The starting design is a 115-residue nanobody (VHH) modelled against a helical patch and neighbouring loops of Vibrio 6-phospho-beta-glucosidase. All structures and effects on binding are plausible estimates from structure prediction, not measurements.

Target: MKMEHVYQLVDGIVFKGKLQKQVTLHPIDSVSYDLVEQLVEEQLQHIQNQADVVLVNDSHLQGLKGYMLLNESAASSISKIGDENVDLMFFDLCQLKISAQDWNVILTANLAIAEYYANQAAMLA

Starting design: QLQLVESGGGLVQAGGSMRLSCAASRNIDNFVFGWHRQAPGKQRELVAKIYRTIPSYADSVKGRFTISRDNTKNTVYLQMNSLKVEDTAVYYCAAHDKKTLERYWGQGTQVTVSS

This is the structural model for those sequences.
């Protein structure tokens, strides 16, 4: 069974010509999360290998990795915008013009879902 | 519009190998592909996903299945080795267009693994 959670947006997303004030999230599946992790790691290696980029230390890189994983996993957890099915894995989210307030709603919702899943996994260990 | 046609399914003995193909009707450079399966009485599950050259797999198939793509042939493959009876399902190719966010499904191909 898929666990789907519906959230109301404050400002809304214009999607397919309509202002949508509702998104549906689901727990990110392990296949999608593993792909997100691999692609984030690829992006980090690219940043680290750039001649003109100065990175401070491993702690900073781990912080950046955590931020990138948070955002990409949240995007990948969105299954619907309004009634329209979507897959936003590595989509340029700027094209959707999501307000900062609405993105915070989505990030907070995804964190709550991720914590529920982590607690379930810990109980089974 | 994108049309996806799966092929390569059939009957195979446990421990055997099989390769599924998903032929796309046009250029697939901007697509993310996945293979899903649905066993009798079960929900459809994602088995493998590929974006660009990077694949990912469900735990139940890691080490046994390999997803790959050949963009020059507009085709995505699923190589299935060390097949188990539990792998019996209808296998569906799915694609999602990174430019338009449109999703496309094939009609499915039956894979039956006998003991």

Numbering is sequential along each chain rather than by an antibody scheme, and residues belong to the binder unless marked as the target's. In CDR2, Y51, I54 and S56 cover the target helix bearing V31, L35 and L39, while K49 and R52 form salt bridges with target D87 and E42, respectively. In CDR3, H96 meets target D87, L101 rests on target F15 and L88, and E102 pairs with target K16. Each design is built on and compared with the best so far, termed the reference.

## Design 1

Put simply, K49L+Y51E+K98I makes predicted binding much weaker. No reliable pose emerges. In the reference, K49 bonds to target S32 and D87, Y51 touches target L39, and K98 touches target F90. Leucine cannot supply the polar bonds of K49, and glutamate may suit a hydrophobic neighbour poorly.

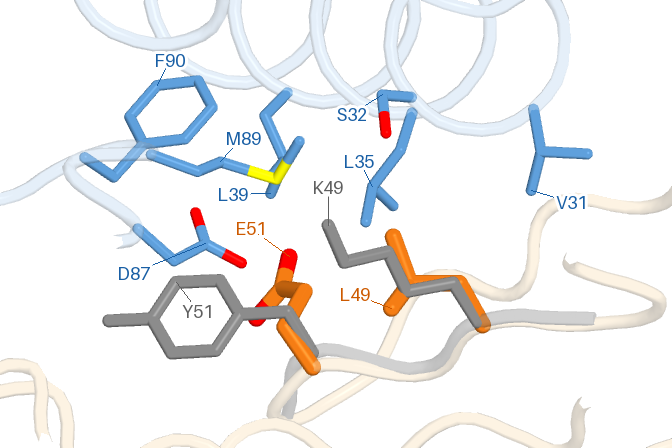
K49L+Y51E overlaid on the reference pose near target L39 and D87, with old side chains gray, new ones orange and target residues blue. In every panel, a dashed line is a polar contact in that particular model; the text follows the consensus of the predictions, so the two can differ.

## Design 2

Were the binder to take on I54V+P55L+S56Y, the expected result would be a large loss of binding. The binder cannot be placed with confidence. S56 sits against target V31, D34 and L35, where a tyrosine ring may not fit, although the other changes also affect residues touching this helix.

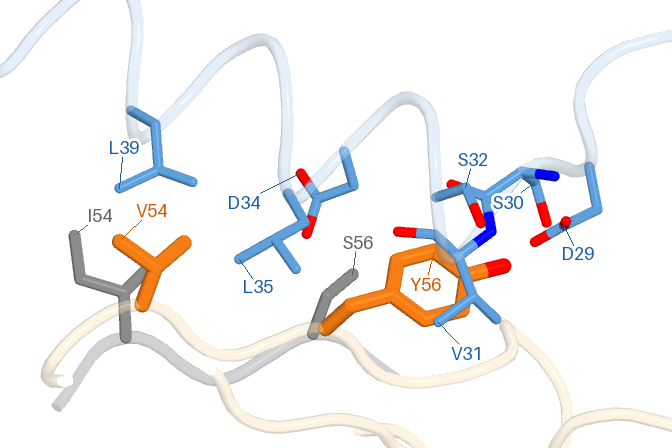
I54V+S56Y overlaid on the reference pose near target V31, D34 and L35.

## Design 3

With R52Y+S56T, modelled binding drops sharply. The pose is uncertain. Tyrosine lacks the charge that pairs R52 with target E42, while threonine keeps a hydroxyl but adds a methyl branch close to the helix. Either could be responsible.

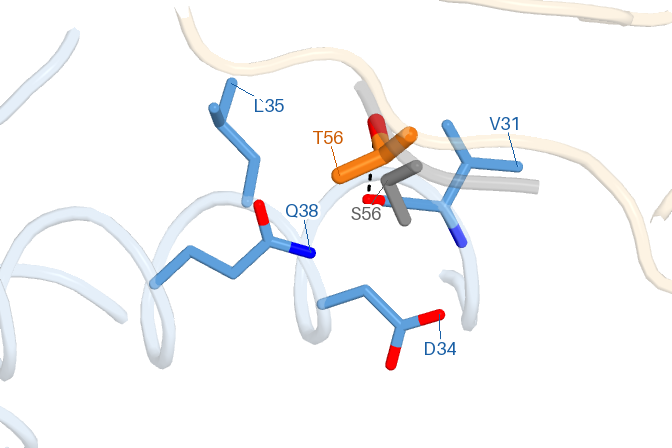
S56T beside target V31, D34 and L35.

## Design 4

Owing to K49L+H96K, the predicted complex weakens greatly. It has no dependable geometry. Both original residues hold target D87, K49 through its charge and H96 through a hydrogen bond to the target backbone. A lysine at 96 apparently cannot stand in for the one at 49.

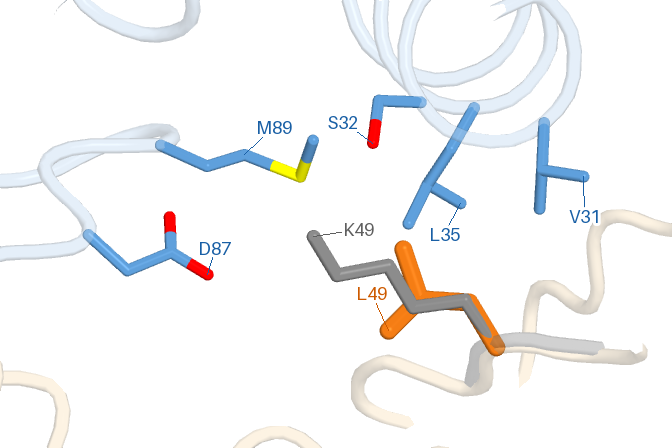
K49L overlaid on the reference pose near target S32 and D87.

## Design 5

For predicted binding, H96N+K98R is largely inconsequential. N96 still touches target D87 but loses the backbone hydrogen bond, while residue 98 leaves target F90 for a salt bridge with target D92. Framework Q43 also loses its packing against target M1. Gains and losses may cancel, and the reference stands.

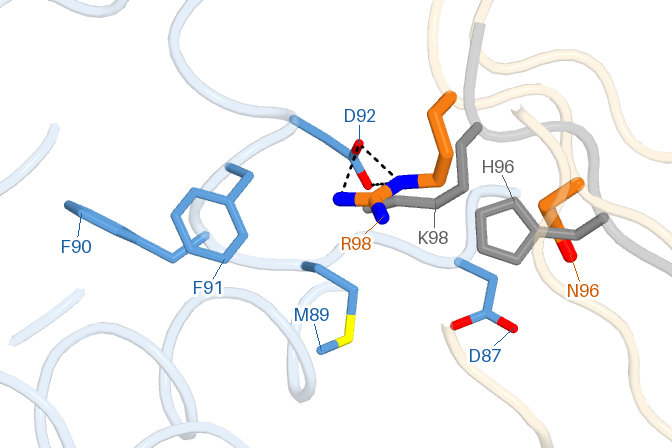
H96N+K98R beside target D87, F90 and D92.

## Design 6

In essence, Y51Q+E102D pushes computed binding steeply downward. No clear pose is available to interpret. Glutamine removes the aromatic ring next to target L39, and the shorter aspartate may reach target K16 less easily despite keeping its charge.

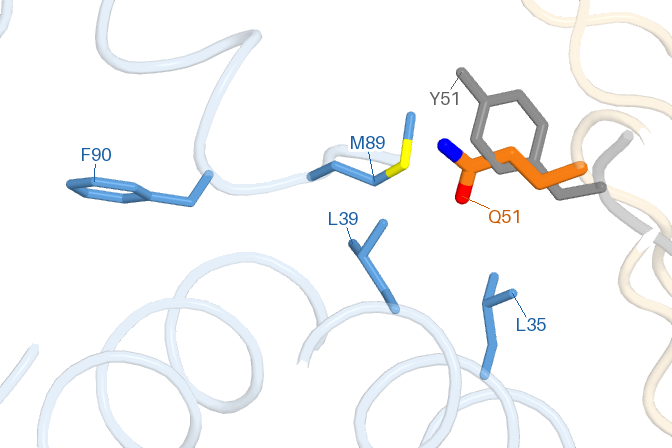
Y51Q beside target L35, L39 and M89.

## Design 7

In short, K49G+Y51I is predicted to make the binder hold far less tightly. Its placement becomes unreliable. Glycine removes both the amine that bonds to target S32 and D87 and the carbon chain lying on target L35 and M89. Keeping position 51 hydrophobic is not enough in this combination.

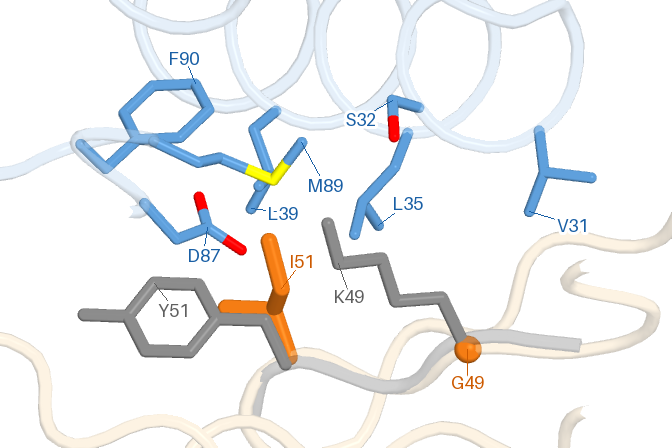
K49G+Y51I overlaid on the reference pose near target L35, L39 and D87.

## Design 8

Adopting Y51K+I54V+R103N would bring a large predicted loss of binding. No convincing complex forms. R103 only grazes target D87 in the reference, so a likelier cause lies around target L39, where lysine introduces charge and valine offers less hydrophobic surface.

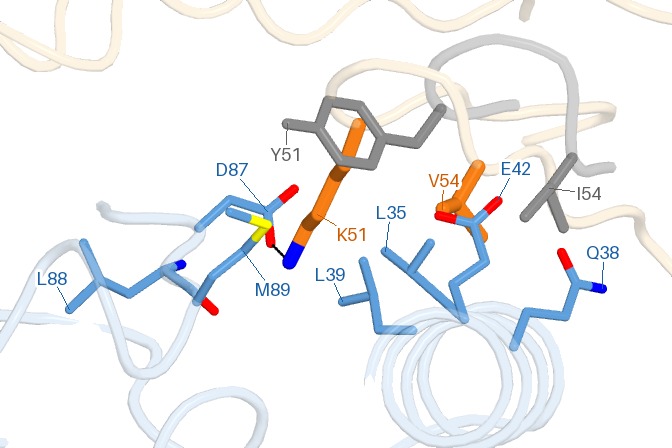
Y51K+I54V beside target L35, Q38 and L39.

## Design 9

With I54L+S56A, modelled binding rises. L54 keeps contact with target Q38 and L39 but leaves target L35. A56 gives up the serine's hydrogen bonds yet stays against target V31, D34 and L35. The Y57 backbone now bonds to target D34, perhaps compensating, and R103 reaches target V86. This design becomes the reference.

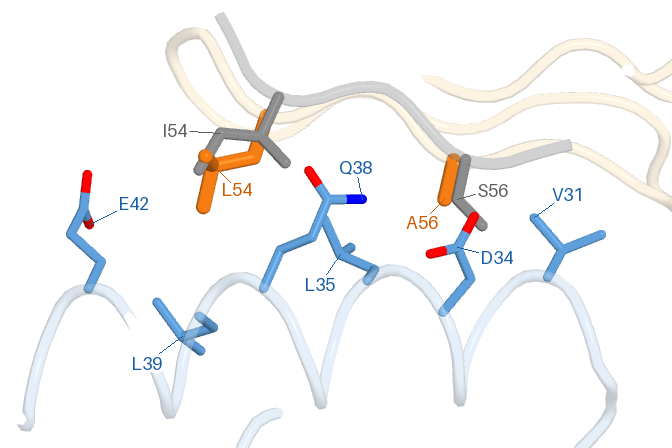
I54L+S56A beside target V31, D34, Q38 and L39.

## Design 10

Owing to A56I+A58M, the computed complex weakens markedly. The pose is no longer trustworthy. A56 lies directly on the helix and A58 skirts target V31, so larger side chains plausibly hold CDR2 away from the surface, even though both are hydrophobic.

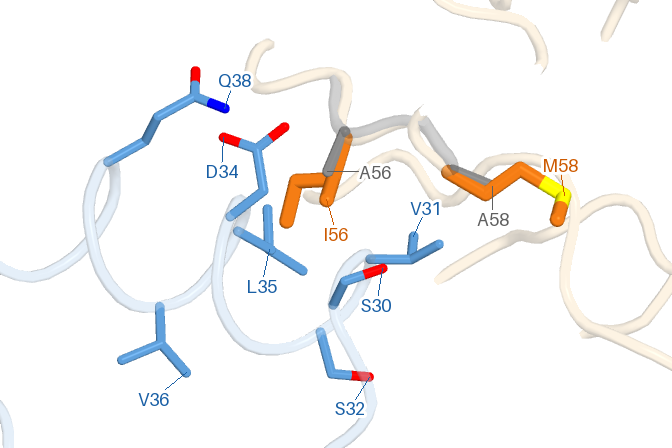
A56I+A58M overlaid on the reference pose near target V31, D34 and L35.

## Design 11

For predicted binding, L54E+H96N is harmful. Residue 54 leaves target Q38 and L39 and lies beside target E42, where like charges probably repel. N96 loses the hydrogen bond to the target D87 backbone, Y51 loses contact with target L35 and M89, and Y57 releases target D34.

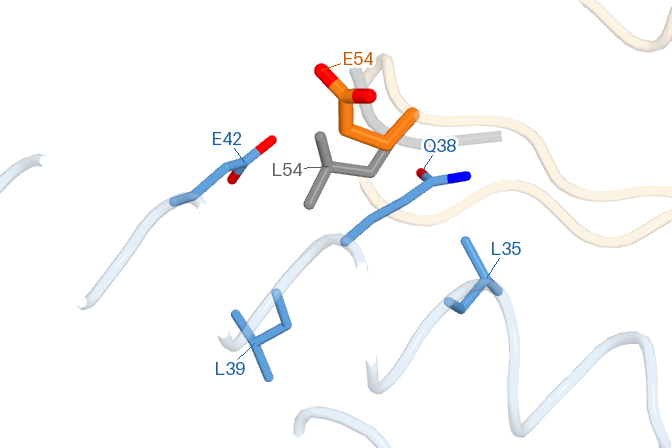
L54E beside target Q38, L39 and E42.

## Design 12

Overall, K49Q+A56V drives expected binding far downward. No well-defined pose remains. Glutamine can donate hydrogen bonds but cannot replace the salt bridge to target D87, and branched valine may crowd the helix where alanine fits.

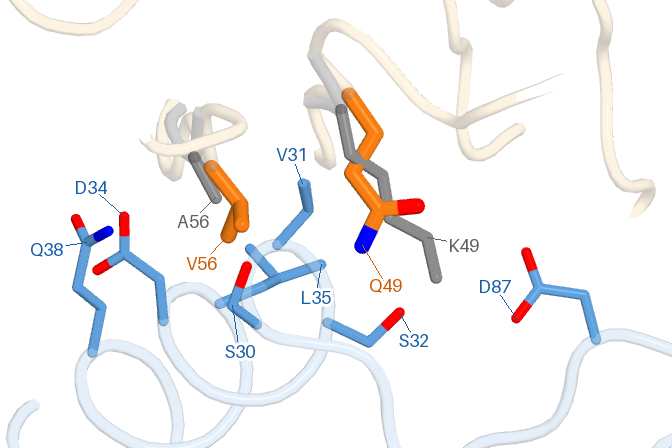
K49Q+A56V overlaid on the reference pose near target V31, L35 and D87.

## Design 13

Put simply, R52K+P55S+K98R makes predicted binding tighter. K98 already pairs with target D92 in the reference; R98 keeps that bridge and adds contact with target M89 and a backbone hydrogen bond to target Q95. S55 preserves the backbone bond to target Q38. The CDR3 gains may outweigh the losses, which include the bridge from residue 52 to target E42 and the Y57 bond to target D34. All three changes enter the reference.

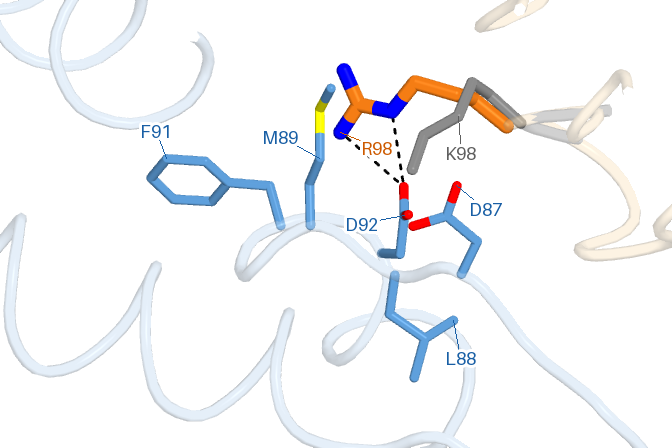
K98R beside target D87, M89 and D92.

## Design 14

Were the binder to carry L54M+S55A+A56F, a large loss of binding would be expected. F56 shifts from target V31 toward Q38, M54 trades target L39 for E42, and A55 loses the bond to target Q38. Because that bond uses the binder's backbone, its loss suggests a displaced loop, possibly pushed by the phenyl ring.

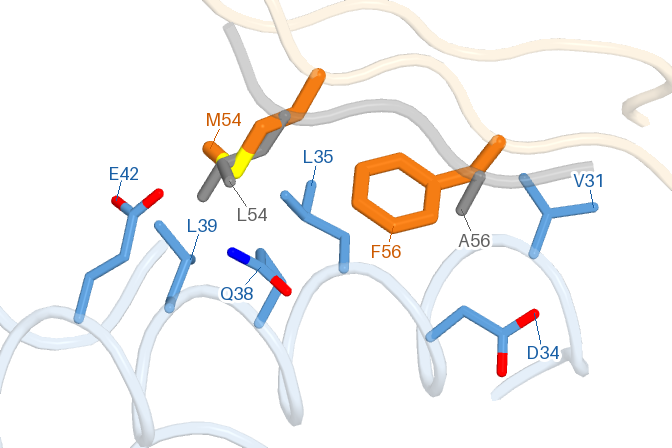
L54M+A56F beside target L35, Q38 and E42.

## Design 15

With H96N+R103Y, modelled binding holds roughly steady. N96 loses hydrogen bonds to target D87 and D92, and Y103 loses a salt bridge to target D87. New packing of Y103 against target N85 and of R98 against target D92 may compensate. Neither change is kept.

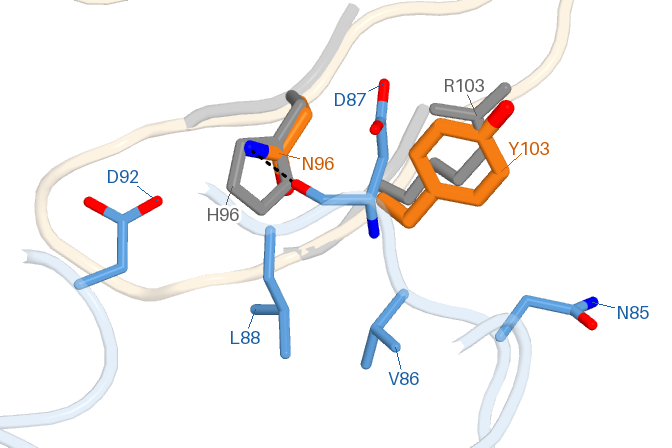
H96N+R103Y beside target N85, D87 and D92.

## Design 16

After S55R+Y57F, the predicted complex remains about as stable as before. Residue 55 still binds target Q38 through its backbone, and residue 57 only brushes target V31 and D34 with either ring. Neither side chain appears to contribute much, and the reference is unchanged.

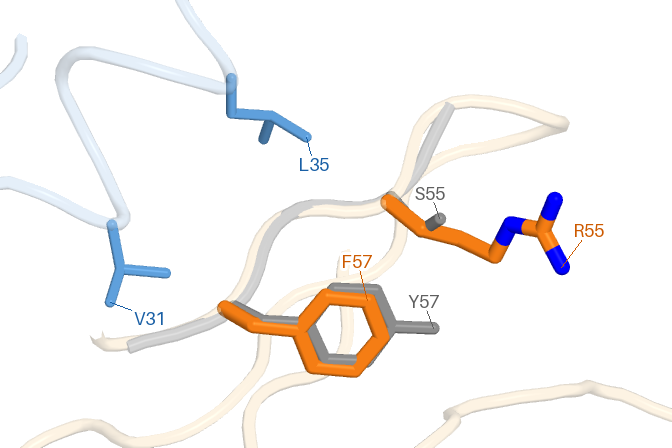
S55R+Y57F near target V31 and L35.

## Design 17

For computed binding, V32L+H96N is beneficial. In CDR1, V32 scarcely reaches target M89, whereas L32 rests against target D87. N96 gives up the histidine's bonds to target D87 and D92, and R98 gains one to the target D87 backbone. Leucine may fill space freed by the smaller asparagine, but neither change is tested alone. Both enter the reference.

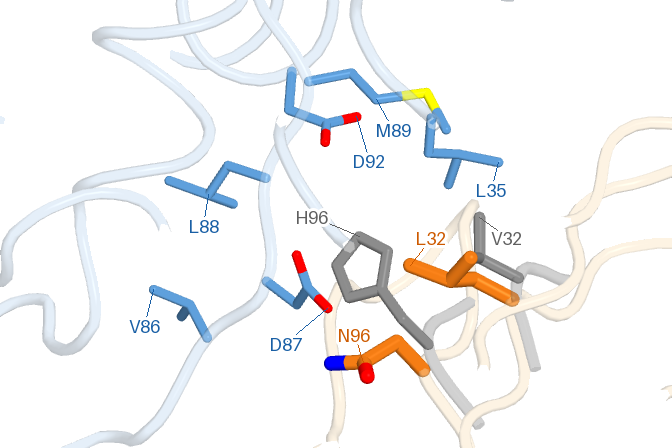
V32L+H96N beside target D87, M89 and D92.

## Design 18

In essence, L32I+L101R pushes predicted binding downward. I32 withdraws from target D87, and R98 loses its hydrogen bond there. R101 gains a salt bridge to target D92 and a hydrogen bond to target Q95 but abandons target L88 and L96. The new polar contacts seem not to repay the lost packing.

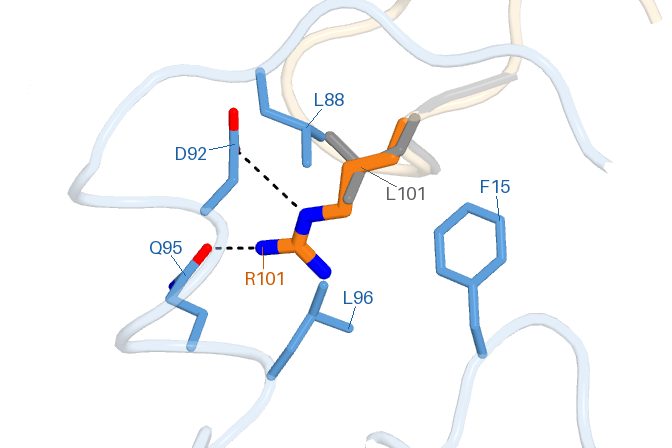
L101R beside target F15, L88, D92 and L96.

## Design 19

In short, Y51R+S55D makes expected binding much weaker. Residue 51 moves from target M89 to L35, and R98 loses its bond to the target D87 backbone, while D55 keeps the bond to target Q38. These modest shifts do not fully explain so large a loss.

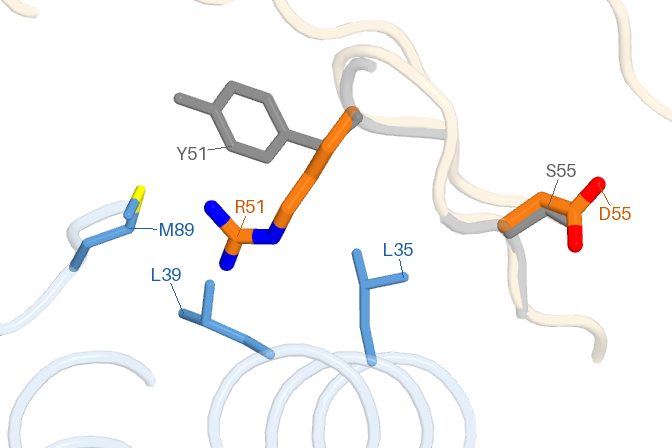
Y51R+S55D beside target L35, L39 and M89.

## Final design

The best overall is design 17, which carries V32L+R52K+I54L+P55S+S56A+H96N+K98R. Its interface is modelled with confidence, and its predicted binding is far better than that of the starting design.

Final sequence: QLQLVESGGGLVQAGGSMRLSCAASRNIDNFLFGWHRQAPGKQRELVAKIYKTLSAYADSVKGRFTISRDNTKNTVYLQMNSLKVEDTAVYYCAANDRKTLERYWGQGTQVTVSS

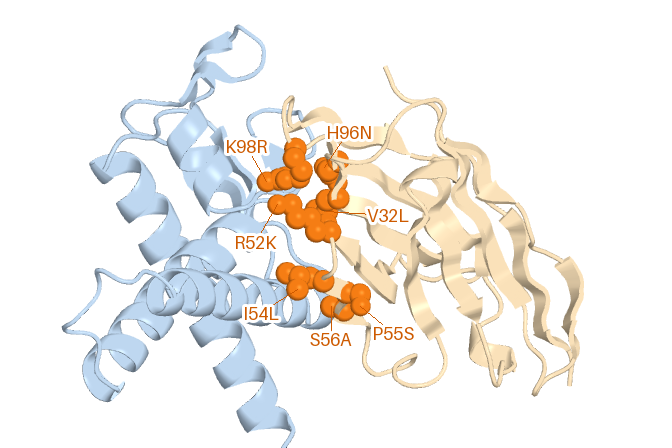
The final complex, with the target pale blue, the binder pale orange and side chains that differ from the start as orange spheres.

## What the predictions favor

Along the target helix, the predictions favor lysine at 49 to link target S32 and D87, tyrosine at 51 against target M89, an aliphatic residue such as leucine at 54, and a very small residue at 56. Framework L46 adds contact with target V31. Position 55 binds through its backbone and accepts several side chains, and the salt bridge from 52 appears dispensable.

Around the target loop, they favor leucine at 32 together with asparagine at 96, arginine at 98 to reach target D87 and D92, and leucine at 101 to cover target F15, L88 and L96. E102 and R103 pair with target K16 and D87, respectively, although the latter bridge seems replaceable.

The predictions disfavor replacing K49 or Y51, or placing anything larger than serine at 56: every such design fares far worse, although each also carries other changes. With less evidence, they also argue against an acid at 54, near target E42, and against trading the hydrophobic packing at 101 for charge.